The surface this binder covers on HepT, an mRNA nuclease from Shewanella oneidensis, is mostly helical, with hydrophobic side chains lying among charged and polar ones.

Target: MNDIIINKIATIKRCIKRIQQVYGDGSQFKQDFTLQDSVILNLQRCCEACIDIANHINRQQQLGIPQSSRDSFTLLAQNNLITQPLSDNLKKMVGLRNIAVHDYQELNLDIVVHVVQHHLEDFEQFIDVIKAE

Starting binder: SEEEEETADFLRDFLSYKIAEYRRANGGSFDKADALESIGATIRTRNPMLARIAFRVLRELLQ

Modelled complex:
């Protein structure tokens, strides 16, 4: 497995662990800007690392030239490196990255809670699939 | 734009969850105008572009 991919996997693992530690049971999340900033930053890092891994694999295995970050995951699924449901969920995380980069609003807090509650496992599934290759 | 469609893709997931919450809270009853107003009130942002995309997706899902 490529050293770049190994380092990105390690980054994702650290970010997930940090999110879980900082978020805890979620009871203080909406009242504490420091917790919010930490969770959002680590989610952004997870998204970016997954995109980077996908781009690297597409280039390394010559799967095609992605036209967008979402297309990077499409190419992986078309070549049976990830499942279509996992690809669909990771594509949604590209949209999350866009929101995290451009907008700190109250909508982001409900969004962030939704992602922590329902989408952290997408990052873990991606890591597991990439490691098994 | 591609970025707008990426954002819409994520918001579709999030807003679908909010619609499911709305349906549960209203005993399965569904009034499109009330749903749009109720869920729309929870969409608060100072970013006009994000708000426009969110309401576009919400209206699409409520059709």

All structures and binding effects here are computed, not measured. The binder has 63 residues, so any higher number belongs to the target. Each design is compared with the best so far, the working design.

The first design is E3D+R44N+L50I. Binder E3 contacts target N98 and H102, R44 has no steady partner, and L50 rests on I99 and D103. The variant is predicted to bind about as well as the start, which stays. The shorter D3 hardly reaches its partners while I50 adds H102, so the changes may offset each other.

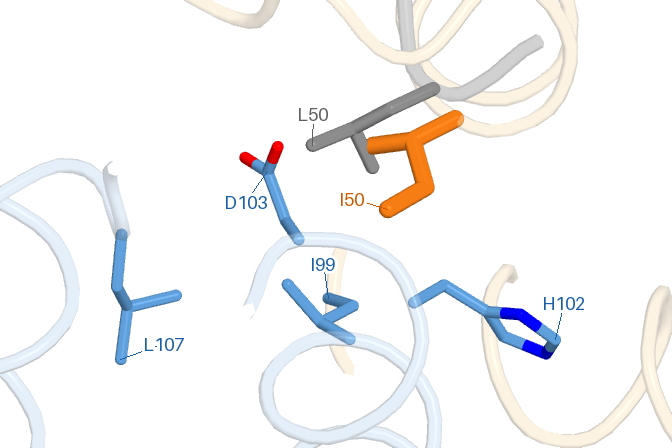
L50I beside target I99, H102 and D103, with the old side chain gray, the new orange and target residues blue. Here and below, any dashes link polar atoms that lie close in one sampled model; a bond that most other predictions lack is treated as absent in the text.

In E6G+T45E+R46H, E6 of the first helix starts against target R70, V94 and N98, while loop residue T45 hydrogen-bonds to D103 and R46 is unengaged. Predicted recognition deteriorates sharply. H46 gains hydrogen bonds, but G6 only grazes R70, E45 disengages and the binder shifts. Glycine may cost both packing and helix stability.

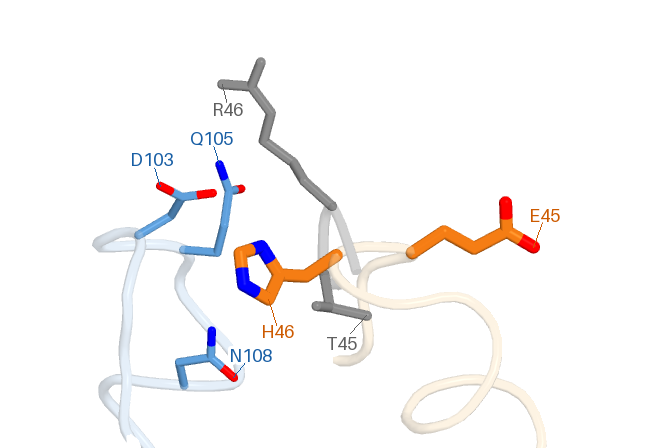
R46H and T45E near target D103, Q105 and N108.

Next is E2D+E6A, shortening that same E6 along with E2, which hydrogen-bonds to target S68 and pairs with R70. The modelled binder is slightly tighter and becomes the working design. D2 keeps S68, and A6 still sits on R70 and V94, suggesting a helix-friendly methyl group is enough there.

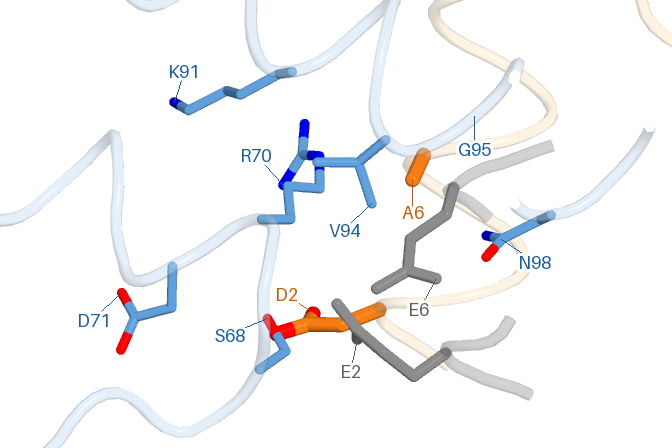
E6A and E2D with target S68, R70, V94 and N98.

F10I+R44N+R46N replaces a ring spread across target K92, M93, G95, L96, I99, I111 and V115, the unengaged R44, and R46, now paired with E106. It improves predicted binding and is carried forward. I10 touches only K92 and G95, but N44 makes a backbone-to-backbone hydrogen bond with L107 and N46 engages Q105. Better loop docking may outweigh the lost packing.

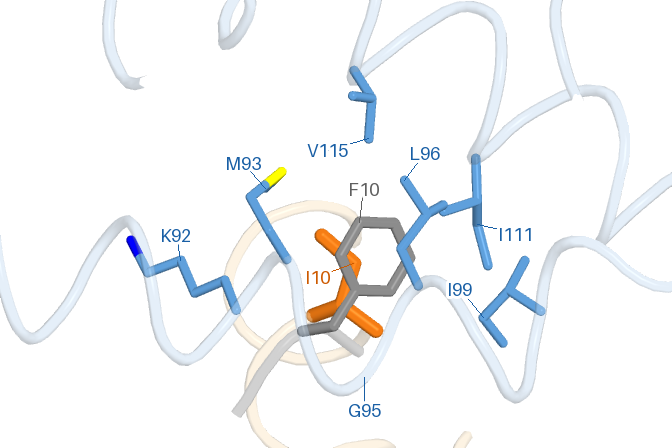
F10I among target K92, G95, L96 and I111.

D2W+E3Q+I10E alters D2's links to target S68 and R70, E3's hydrogen bonds to N98, and I10's packing. The computed advantage goes to the working design by a wide margin. The variant cannot be placed reliably, so contacts explain nothing, though a charge facing hydrophobic surface is a plausible culprit.

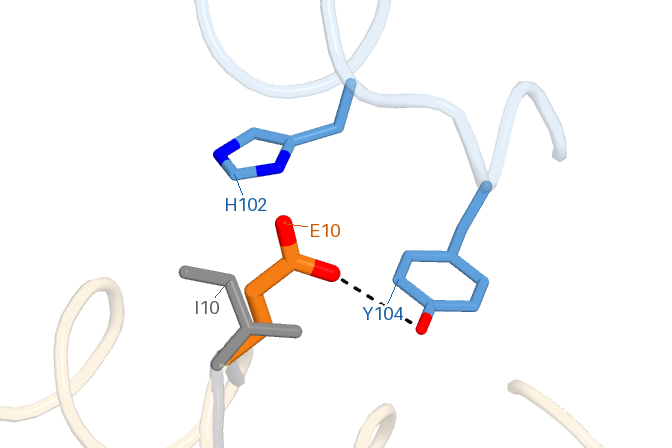
I10E, with the old binder laid onto the new pose, near target H102 and Y104.

Before T7S+D9G+Y17H, T7 hydrogen-bonds to target N98, D9 pairs with R70 and touches K92, and Y17 lies against H114 and H118. Under these mutations the modelled interface weakens. S7 and H17 keep their partners, so suspicion falls on G9, which loses the salt bridge and may loosen the helix.

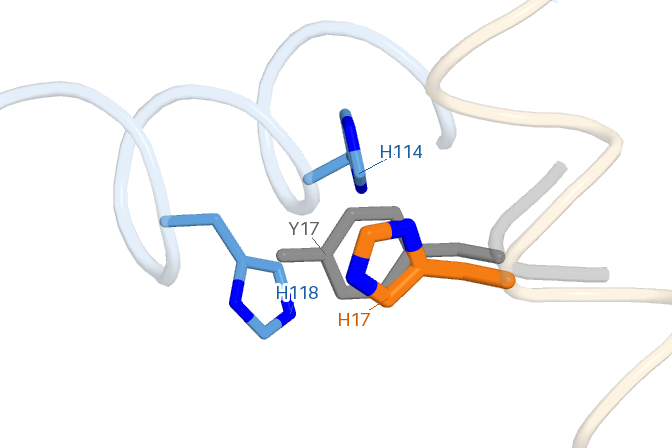
Y17H beside target H114 and H118.

F14A+N44S+T45S changes F14, seated among target L107, D110, I111 and H114, and two loop residues contacting E106 and L107. The variant is predicted to be a worse binder. A14 reaches only H114 and both serines merely brush the target, so lost packing at either site could be responsible.

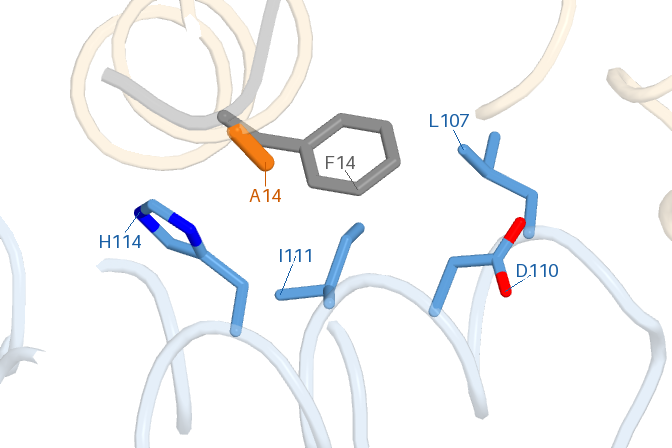
F14A with target L107, D110, I111 and H114.

For E5Y+A6Y+T7L, the existing contacts are E5's salt bridge to target R70, A6's packing on R70 and V94, and T7's hydrogen bond to N98. Recognition is expected to deteriorate badly. All three new side chains touch the target, but L7 cannot make that hydrogen bond and D2 loses its bonds to S68 and R70. The added bulk may unseat this end of the helix.

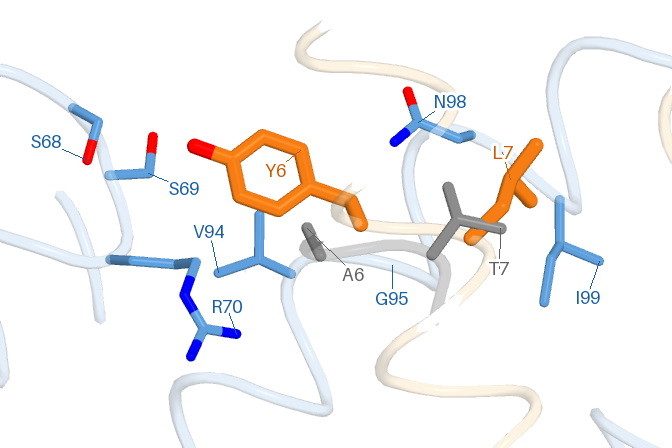
A6Y and T7L near target R70, V94, N98 and I99.

Now consider E3D+N44K+M49E, where E3 bonds to target N98, N44 holds E106 and L107, and M49 in the third helix has no lasting contact. The modelled binder is about as tight as the working design, which stays. D3 and K44 preserve those contacts and E49 remains free. A backbone hydrogen bond can plausibly survive this side-chain swap at 44.

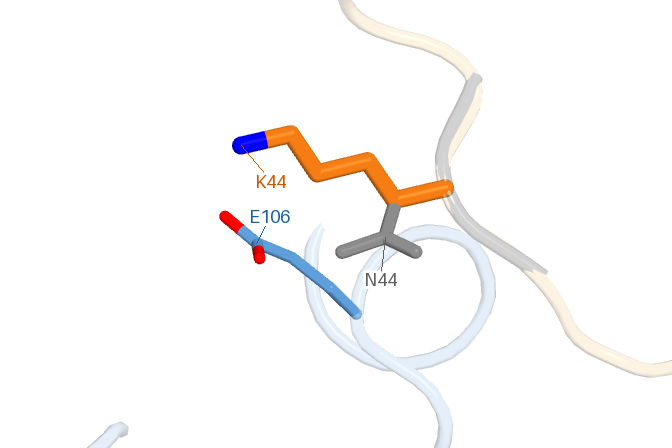
N44K beside target E106.

D2N+D13K+L50W involves D2 at target S68 and R70, L50 at I99 and L107, and D13, which pairs with K92 and hydrogen-bonds to H114 and H119. It severely impairs predicted binding, and no dependable arrangement emerges. Lysine facing K92 could be repulsive, but neutralizing D2 or enlarging L50 may also matter.

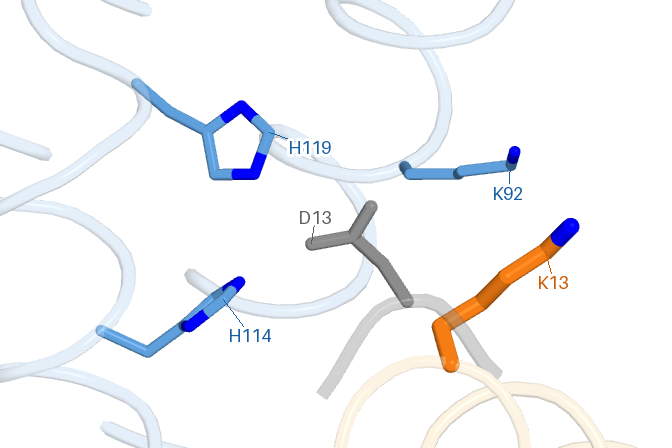
D13K with target K92, H114 and H119.

N44K+N46R changes the loop asparagines lying along target Q105, E106 and L107. The computed comparison is roughly a tie, so the asparagines stay. K44 retains the L107 backbone bond, while R46 trades Q105 for a D103 salt bridge and a backbone hydrogen bond to E106, apparently an even exchange.

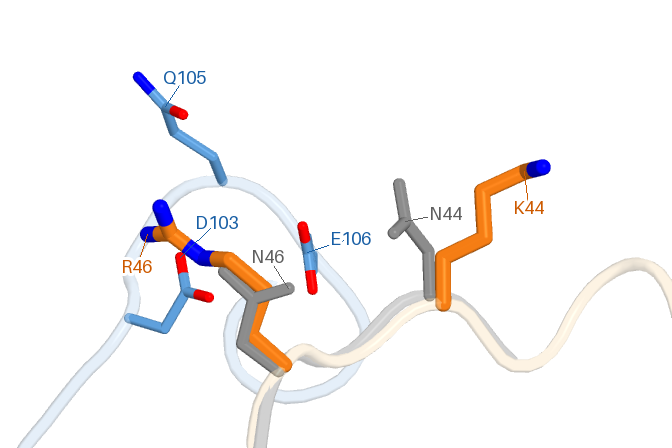
N44K and N46R near target D103, Q105 and E106.

E3D+A6E revisits E3, bonded to target N98, and A6, against R70 and V94. The predicted interface becomes neither clearly stronger nor weaker, and neither mutation is kept. E6 gains an R97 salt bridge and an N98 hydrogen bond, perhaps cancelled by D2 losing its bonds to S68 and R70.

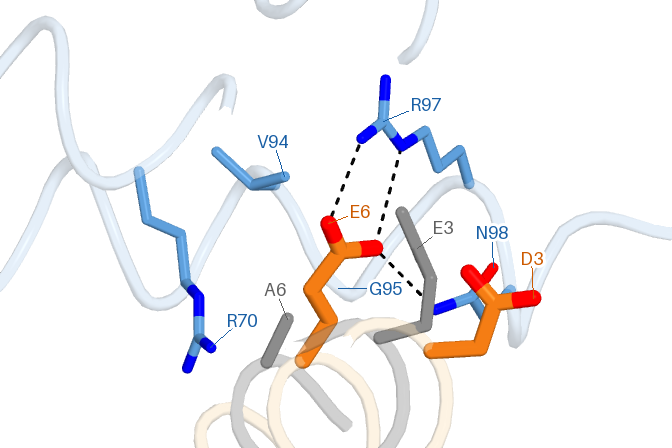
A6E and E3D with target R70, V94, R97 and N98.

E5Q+F14N+N46Q acts on E5's salt bridge to target R70, F14's seat around I111, and N46's contact with Q105. This variant is predicted to be a far worse binder. Q5 still touches R70 and Q46 keeps Q105, but N14 loses L107 and D110. As with alanine, the missing ring is the likeliest cause.

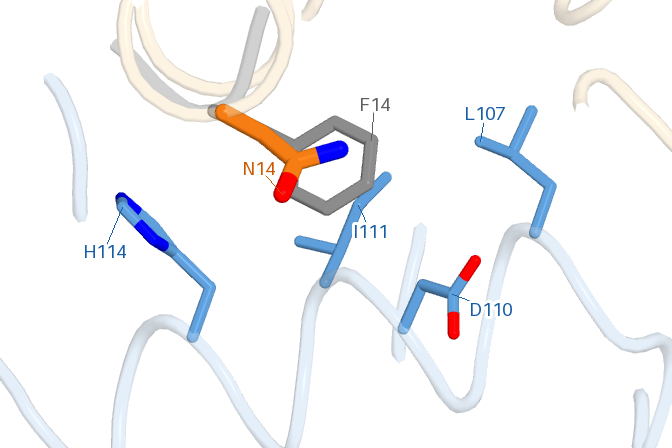
F14N among target L107, D110, I111 and H114.

With E3L+E5Q+I10L, the outgoing residues are E3 at target N98, E5 at R70, and I10 at K92 and G95. Predicted recognition improves, and the mutations are kept. L3 lies against R97 and N98, Q5 rests on R70, and L10 additionally reaches L96 and I111. Leucine may suit both this patch and the helix better than isoleucine, though its contribution is not isolated.

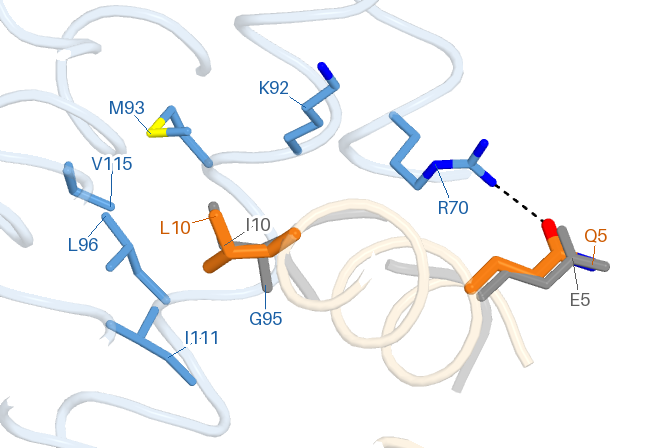
I10L and E5Q with target R70, K92, L96 and I111.

That last design is the best overall, predicted to bind far better than the start. It carries E2D+E3L+E5Q+E6A+F10L+R44N+R46N.

Final binder: SDLEQATADLLRDFLSYKIAEYRRANGGSFDKADALESIGATINTNNPMLARIAFRVLRELLQ

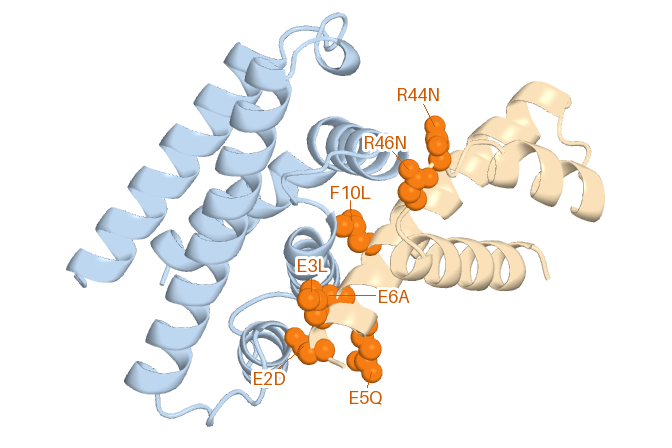
The final complex, target pale blue and binder pale orange, with side chains that differ from the start as orange spheres.

Since mutations always come in groups here, preferences at single positions are inferences. The predictions favor an interface carried by the binder's first helix, with leucine at 10 against target L96 and I111, and aromatic rings at 14 and 17 near H114. Around these they favor aspartates at 2 and 9 for target R70 and at 13 for K92, plus a hydroxyl at 7 for N98. Leucine fits at 3, and alanine suffices at 6. The binder's 44–46 loop does well making backbone hydrogen bonds along target Q105 to L107, with asparagine or lysine at 44.

The predictions disfavor designs with glycine at 6 or 9, added bulk at both 6 and 7, a charge at 10, loss of the acid at 2 or 13, or a small side chain in place of the ring at 14.